Shaping a nanobody against the Doc toxin

The starting design was a 119-residue nanobody that sat against the bacterial toxin Doc (death on curing protein) mainly through its CDR3 loop, with help from its framework. Every structure and outcome described here came from computation, and none from an assay.

The target sequence: MKIHWSVIAEDDLDAIYDYIAQDQPKNAERFTDKLVDSVEPLQDNPYMGRPVPEAEDRNDVRELIQQGYRILYLVQAEREQIQILTIFHGSLNLAGFPTKPWEV

The starting design: EVQLVESGGGLVQPGGSLRLSCAASGFTFDDFLMSWVRQAPGKGLEWVATISRDGSSTDYVDSVKGRFTISRDNAKKSLYLQMNSLRAEDTAVYYCARAKHPWSIFLYRGQGTLVTVSS

Here is the predicted structure of the unmutated complex.
């Protein structure tokens, strides 16, 4: 399957990079490269991530956990595509938000 | 450097009110969504409220709807949370956070201000 990064997920990578780079510029690239690299296996293993707990009965909404971040993705089997939806810190609970990443 | 400084926390009785403030510097305040998040003792971060860049749209977690009001003053680079009808379960450290998207709100936040609601 092809991996597509949403605009939101790209903005999230940029924000993570900029945040780390304020104090640790050498580590910012290394950290964000590792996030990007972690999604590569999804091309051959689309369901290797866990179901997103906040997404209840959505088996097509899944996540990887990498370096304390949740990488949310959508498996679009009919398009042979994986869409990276967003990356956010694992301490956040999505349940309270009125709109979820997979609903935009 | 990006700075967010929360203030206005304290000890208050149930049913009371507090107004939290957040002073922002080191970035273009108007370009960002602003949020309040809170962390109760021993819990993860809970999203409380978000306000759009120009202040025209607001959203709240269900548990605070009708009691809390988020507002911003872009000229003063400030974010506010008016908290009314406070309950014991509102006890937490409250953080002001900026984000480009609602789910990105944890990257830049201040040190927090403690709100304790207790008889």
């Amino acid at each position: 399957m092809k991996i597509h990064w949403s605009v939101i997920a790209e903005d999230d990578l940029d924000a993570i990079y900029d945040y780390i780079a304020q104090d640790q510029p050498k580590n910012a690239e290394r950290f964000t490269d590792k996030l990007v690299d972690s999604v590569e296996p999804l091309q051959d293993n689309p369901y290797m991530g866990r179901p997103v707990p906040e997404a209840e009965d959505r088996n097509d909404v899944r996540e990887l956990i990498q370096q304390g971040y949740r990488i949310l993705y959508l498996v679009q089997a009919e398009r042979e595509q994986i869409q990276i939806l967003t990356i956010f810190h694992g301490s956040l609970n999505l349940a309270g938000f009125p709109t979820k990443p997979w609903e935009v | 450097e990006v700075q967010l400084v929360e203030s206005g926390g304290g000890l208050v009785q149930p049913g009371g009110s507090l107004r939290l403030s957040c002073a922002a510097s080191g970035f273009t305040f108007d370009d960002f969504l602003m949020s309040w998040v809170r962390q109760a003792p021993g819990k993860g971060l809970e999203w409380v409220a978000t306000i759009s860049r120009d202040g025209s749209s607001t959203d709240y977690v269900d548990s605070v709807k009708g009691r809390f009001t988020i507002s911003r003053d872009n000229a003063k680079k400030s974010l506010y949370l008016q908290m009314n009808s406070l309950r014991a379960e509102d006890t937490a450290v409250y953080y002001c956070a900026r984000a480009k998207h609602p789910w990105s709100i944890f990257l830049y936040r201040g040190q927090g201000t403690l709100v304790t609601v207790s008889s």

Numbering runs sequentially along each chain, not by an antibody scheme. The binder's W103 lay among Doc's I8, L94, F97, K100, P101 and V104. Binder K100, H101 and S104 met Doc's acidic D11 and D12, while binder L107 covered Doc's A15, I16, Y19 and Y69. Framework residues L45 and W47 rested on the target loop around S91 and F97. Each round made one or more swaps in the incumbent, the best binder so far.

In the W103->M variant of round one, predicted recognition of Doc was poorer. The tryptophan had filled a largely nonpolar site and hydrogen-bonded to the backbone of Doc's T99. The variant could not be placed reliably, but methionine offers neither a broad ring nor that hydrogen-bond donor, which may explain the loss.

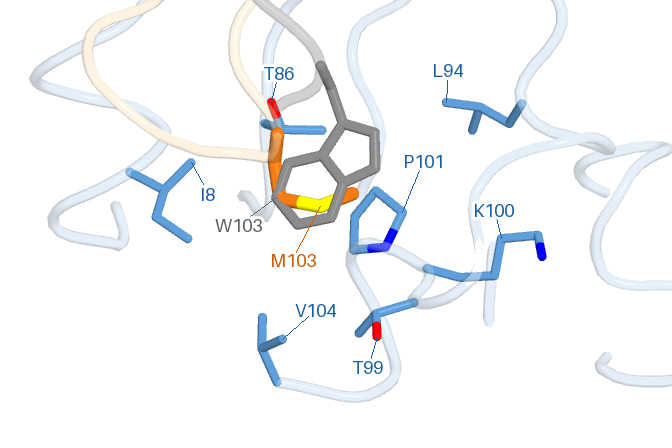
W103->M laid onto the earlier pose near Doc's I8, L94, T99 and P101, with the old side chain gray, the new one orange and target residues blue. Dashes in these pictures mark polar contacts in a single prediction; the text follows the consensus of the predictions, so the two can differ.

According to the prediction, L107->N made the binder no better or worse at holding Doc. Of leucine's partners, asparagine kept only Doc's I16, but it added a hydrogen bond to the backbone of Doc's I87. The polar bond may have offset the lost packing. The starting design remained the incumbent.

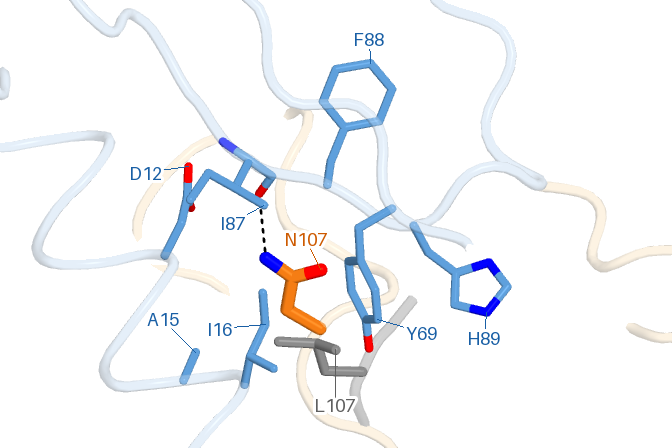
L107->N beside Doc's A15, I16, Y69 and I87.

Swapped into the incumbent, S104->Y severely impaired predicted binding. Serine had hydrogen-bonded to Doc's D12, and no trustworthy pose emerged with tyrosine. Both carry a hydroxyl, but tyrosine's sits at the end of a large ring, for which there was probably no room.

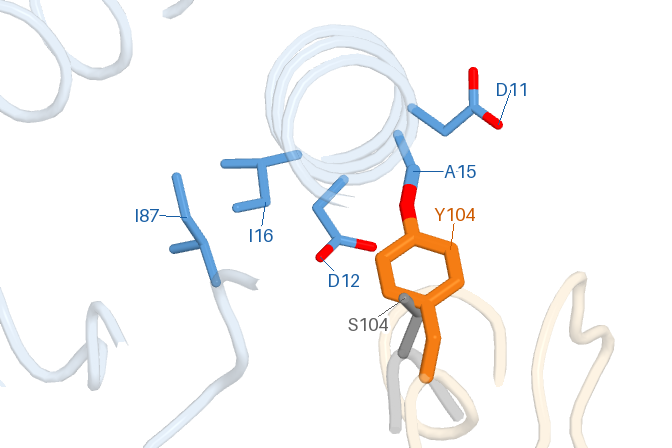
S104->Y beside Doc's D11, D12, A15 and I87.

In round four, F32->Y + W103->Y + I105->D was expected to lower affinity. Binder F32 had made no lasting contact and I105 had only grazed Doc's F97, whereas W103 had been extensively engaged. The variant's placement was uncertain. A smaller ring or a new charge near nonpolar surface could each have hurt.

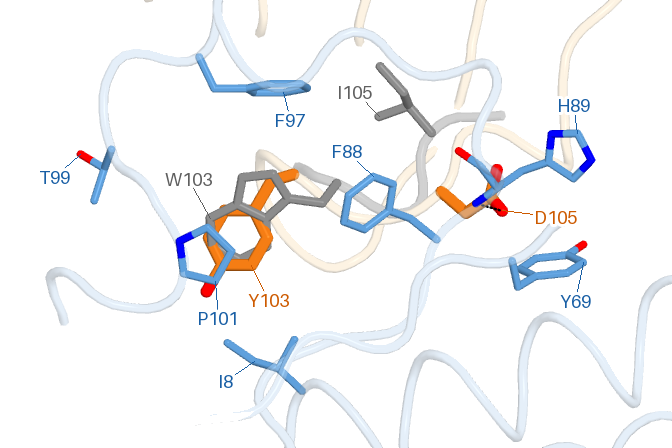
W103->Y + I105->D with Doc's I8, F88, H89 and F97.

Once D59->E + S104->G + L107->F was introduced, the nanobody became a tighter binder in the prediction. Binder E59 still lay against Doc's P98, and F107 covered the same patch as leucine. Glycine gave up serine's bond to Doc's D12, while binder H101 switched its hydrogen bond from Doc's D11 to D12. No single swap could be credited, and all three were carried forward.

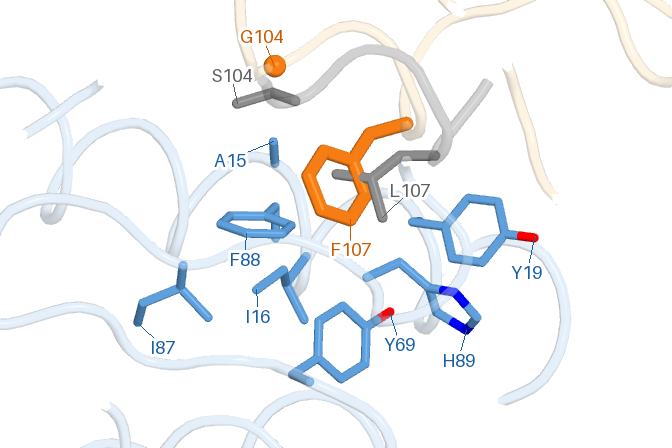
L107->F + S104->G with Doc's A15, I16, Y19 and Y69.

With F106->V made in round six, the binder was predicted to grip Doc more loosely than the incumbent did. Phenylalanine had reached Doc's Y19 and H89, whereas valine only brushed the latter. The salt bridge from binder K100 to Doc's D11 also disappeared. In this version of the loop, valine seemed too short to replace the ring.

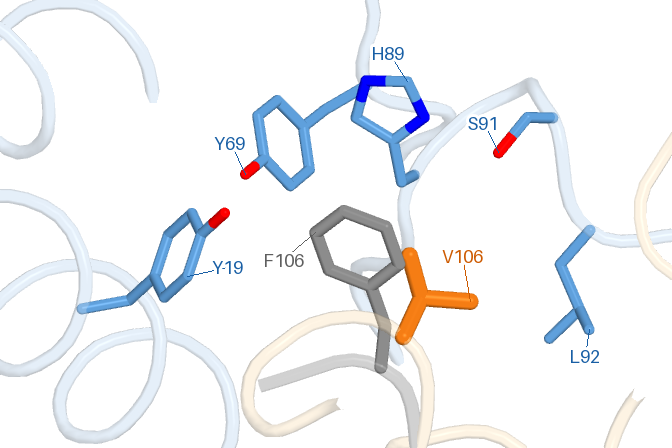
F106->V near Doc's Y19, H89 and L92.

In the P102->E + G104->F + F106->R variant, computed recognition was far poorer. Proline had rested on Doc's F97, glycine had lain by Doc's D12, and phenylalanine had touched Doc's Y19 and H89. No dependable pose was found. Crowding at binder position 104 would fit the earlier tyrosine result, although the two new charges might also have contributed.

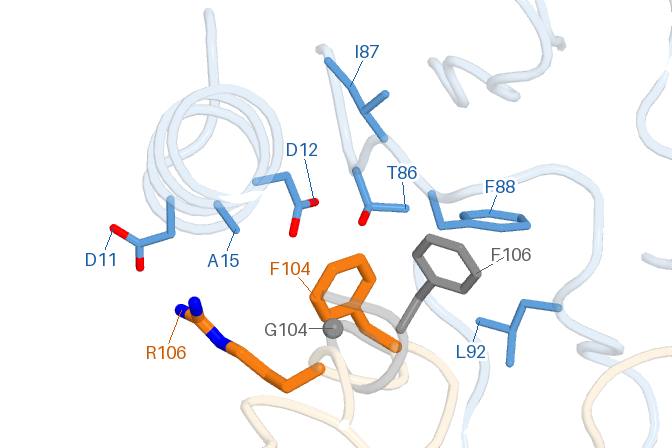
F106->R + G104->F laid onto the earlier pose near Doc's D11, D12, F88 and L92.

The prediction for I105->L + F106->L + Y108->K was a binder much worse at holding Doc. Isoleucine had contacted Doc's L92 and F97, and tyrosine had hydrogen-bonded to Doc's D18. The pose moved, leaving binder L105 just skimming Doc's A15, and binder L106 and K108 without stable partners. Even the unchanged F107 lost Doc's A15 and I16, suggesting that this whole stretch had been unseated.

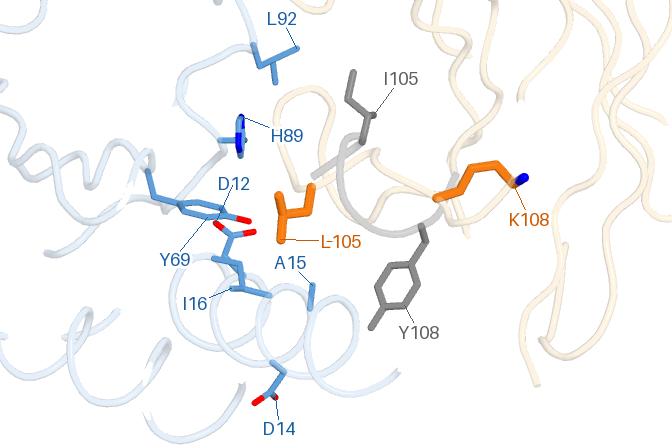
Y108->K + I105->L with Doc's D12, A15, I16 and L92.

Brought into the incumbent in round nine, A99->S + F106->V + F107->L boosted predicted binding, and the variant took over. Binder V106 lay against Doc's H89 and L92, L107 kept the nonpolar patch, and Y108 gained a hydrogen bond to the backbone of Doc's Y19. Binder position 99 had no persistent contact before or after. The valine that had hurt on its own was now part of an improvement, so its effect apparently depended on the rest of the loop.

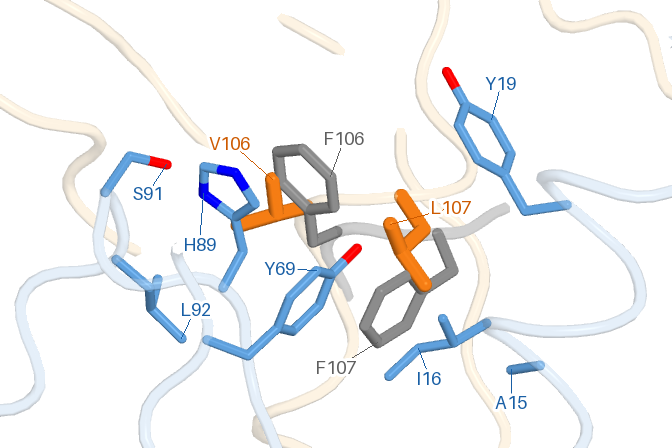
F107->L + F106->V with Doc's I16, Y19, Y69, H89 and L92.

In silico, E59->L + W103->F + L107->Y lowered affinity sharply. Binder L59 still touched Doc's P98, but F103 lost Doc's I8 and V104 and the bond to the T99 backbone. Binder Y107 traded contact with Doc's Y19 for a hydrogen bond to the backbone of Doc's H89. Losing tryptophan was a plausible cause, though this round did not isolate it.

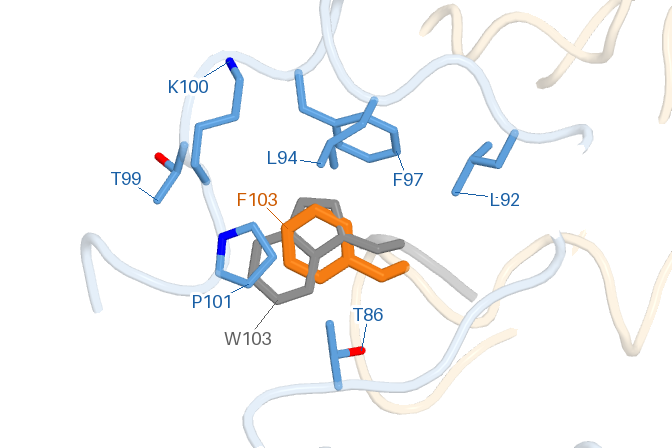
W103->F among Doc's L94, F97, T99, K100 and P101.

After Y108->I was introduced, the modelled nanobody became a much weaker binder. Tyrosine had leaned on Doc's Y19 and bonded to its backbone, while isoleucine held that residue only through a backbone hydrogen bond. Binder V106 also lost Doc's H89, and L107 lost Doc's I16 and Y69, so the tyrosine may have helped seat its neighbours.

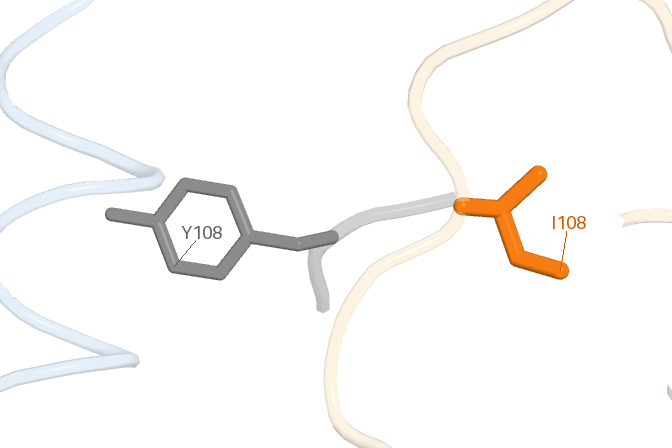
Y108->I with the old binder laid onto the new pose, and no target residue near enough to be drawn.

Once V106->Y was made in round twelve, the predicted grip was looser than the incumbent's. Tyrosine kept Doc's L92 but exchanged H89 for F97. Meanwhile binder P102 lost Doc's F97, and W103 lost Doc's L94. The larger ring appeared to make its new contact at the expense of other loop residues.

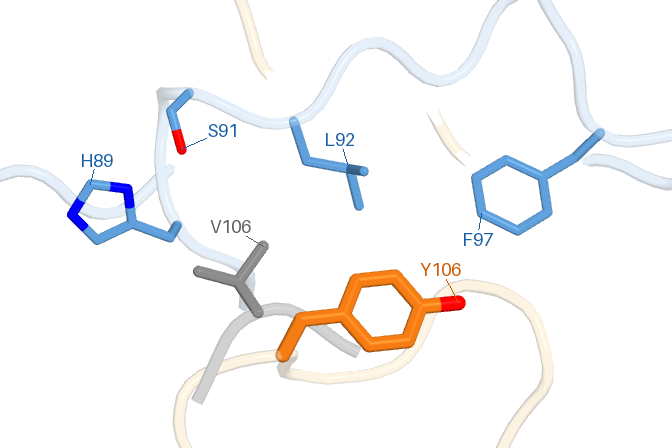
V106->Y beside Doc's H89, S91, L92 and F97.

For the I105->F + V106->S + Y108->L variant, predicted recognition was much poorer. The replaced residues had together covered Doc's L92, H89 and Y19. Without a reliable pose, the new contacts were unknown, although the result agreed with the cost of replacing binder Y108 alone.

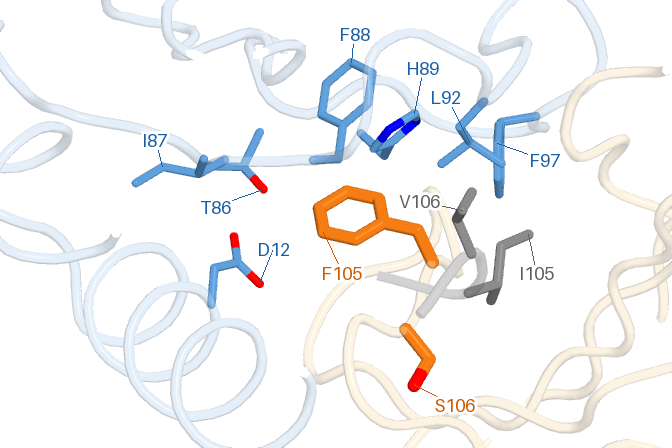
I105->F + V106->S with Doc's F88, H89, L92 and F97.

According to the prediction, G104->S made the binder better at holding Doc, and it became the incumbent. Glycine had no stable partner, whereas serine restored the hydrogen bond to Doc's D12, the likely source of the gain. The loop also resettled, with binder V106 now on Doc's A15, I16 and Y69, and binder L107 on Doc's Y19 and H89. Glycine may therefore have been merely a passenger in round five.

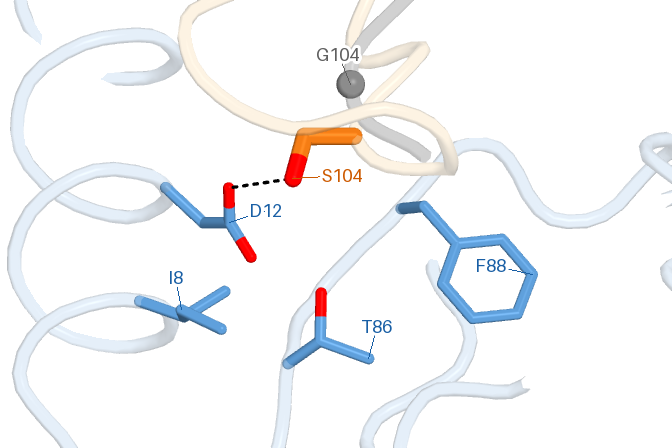
G104->S beside Doc's I8, D12, T86 and F88.

Swapped into this incumbent, E59->D + S99->G + V106->F greatly impaired computed binding. Aspartate kept Doc's P98, and binder position 99 still had no regular partner. Phenylalanine retained Doc's A15 and I16 but lost Y69, and binder L45 lost Doc's H89. These modest changes did not explain so large a fall, though glycine may have made the loop more flexible.

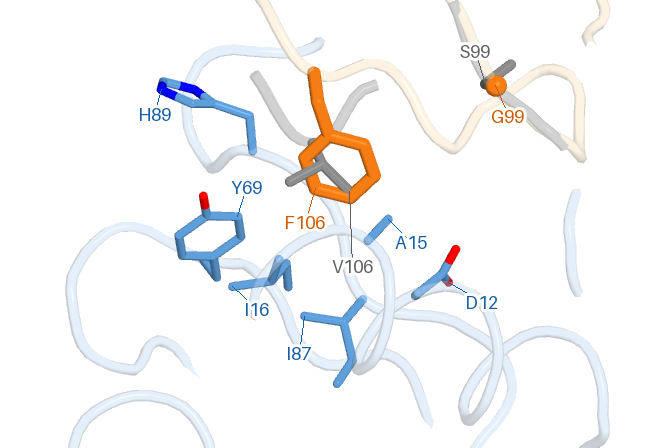
V106->F + S99->G with Doc's A15, I16, Y69 and H89.

In silico, E59->S + S104->N + L107->I left affinity about unchanged, and the incumbent stayed. Binder S59 scarcely reached Doc's P98, and N104 lay against Doc's D12 and F88 without serine's hydrogen bond. Binder I107 moved onto Doc's A15, I16 and Y69, and binder K100 regained its salt bridge to Doc's D11. Gains and losses may have cancelled.

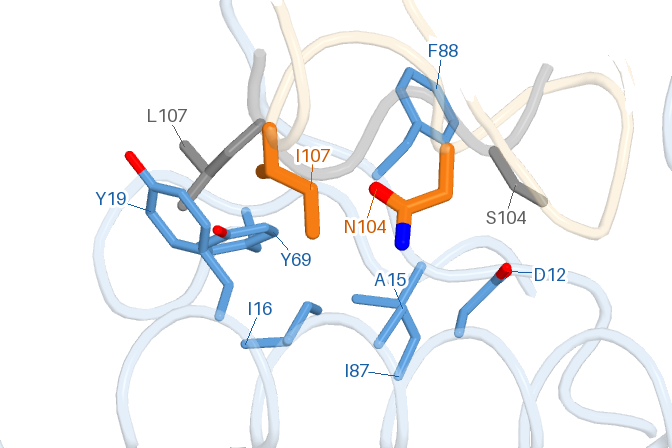
S104->N + L107->I with Doc's D12, A15, I16, Y69 and F88.

Once P102->I was introduced, the nanobody was predicted to be a weaker binder. Both side chains touched Doc's F97, so the local contact did not explain it. Next door, binder W103 lost Doc's T86 and returned to Doc's L94 and the T99 backbone bond. Proline restricts the backbone, and its value may have lain in shaping the loop.

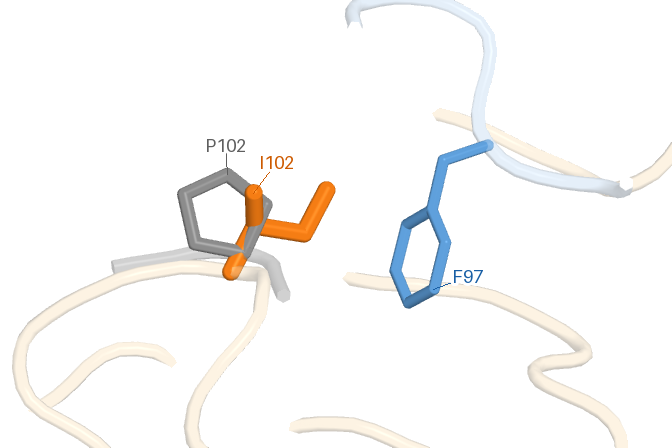
P102->I beside Doc's F97.

With W103->Y made, the binder was expected to grip Doc more loosely than the incumbent did. Tyrosine kept Doc's F97, K100 and P101, added F88 and L94, and bonded to the T99 backbone, but it lost Doc's V104 and the hydrogen bond to Doc's T86. Tryptophan's larger double ring seemed to suit the site better even than another aromatic hydrogen-bond donor.

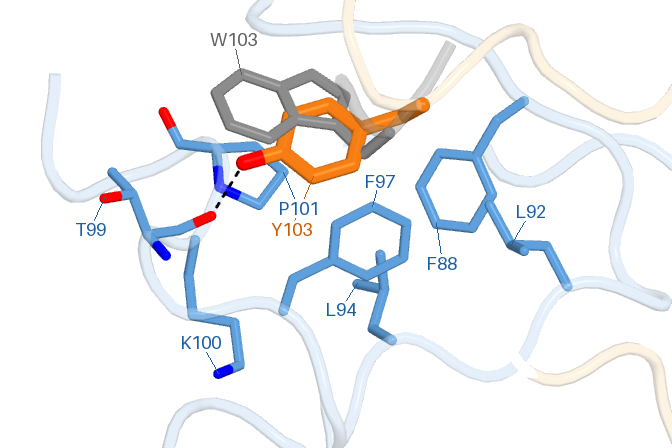
W103->Y among Doc's F88, L94, F97, T99 and P101.

The best design overall was the incumbent established by G104->S in round fourteen. Its predicted binding was far better than the starting design's, and its interface was modelled with confidence. Because positions 104 and 107 had reverted, its net change was D59->E + A99->S + F106->V.

The final design: EVQLVESGGGLVQPGGSLRLSCAASGFTFDDFLMSWVRQAPGKGLEWVATISRDGSSTEYVDSVKGRFTISRDNAKKSLYLQMNSLRAEDTAVYYCARSKHPWSIVLYRGQGTLVTVSS

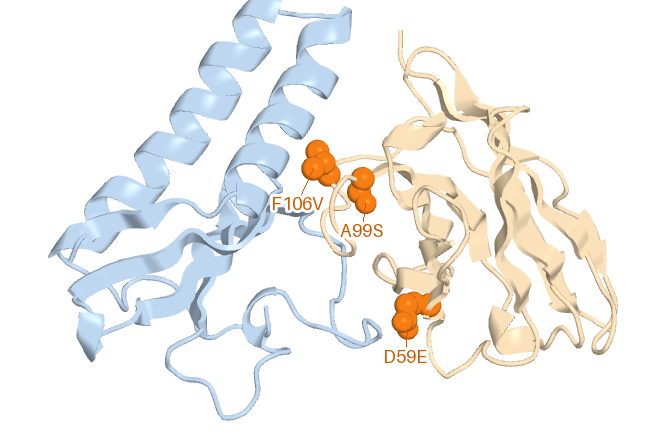
The whole final complex, with Doc pale blue, the binder pale orange and the side chains that differ from the start as orange spheres.

The predictions favored an interface carried by CDR3 and supported by framework L45 and W47. The clearest preferences were for proline at binder position 102 against Doc's F97, tryptophan at 103 in the site around Doc's F97 and P101, and a small hydrogen-bonding serine at 104 facing Doc's D12. Binder K100 and H101 met Doc's D11 but were never varied.

Doc's A15, I16, Y19 and Y69 were best served by valine at binder position 106 together with leucine at 107, in a loop carrying S99. Position 107 was fairly tolerant, while the choice at 106 depended on its surroundings. Tyrosine was favored at 108 wherever it was tested, although it was not among the final design's direct contacts. The predictions argued against smaller substitutes for W103, aromatic rings at 104, tyrosine at 106 and loss of P102. Every combination that put a new charge into CDR3 also fared worse, though no such charge was tested alone.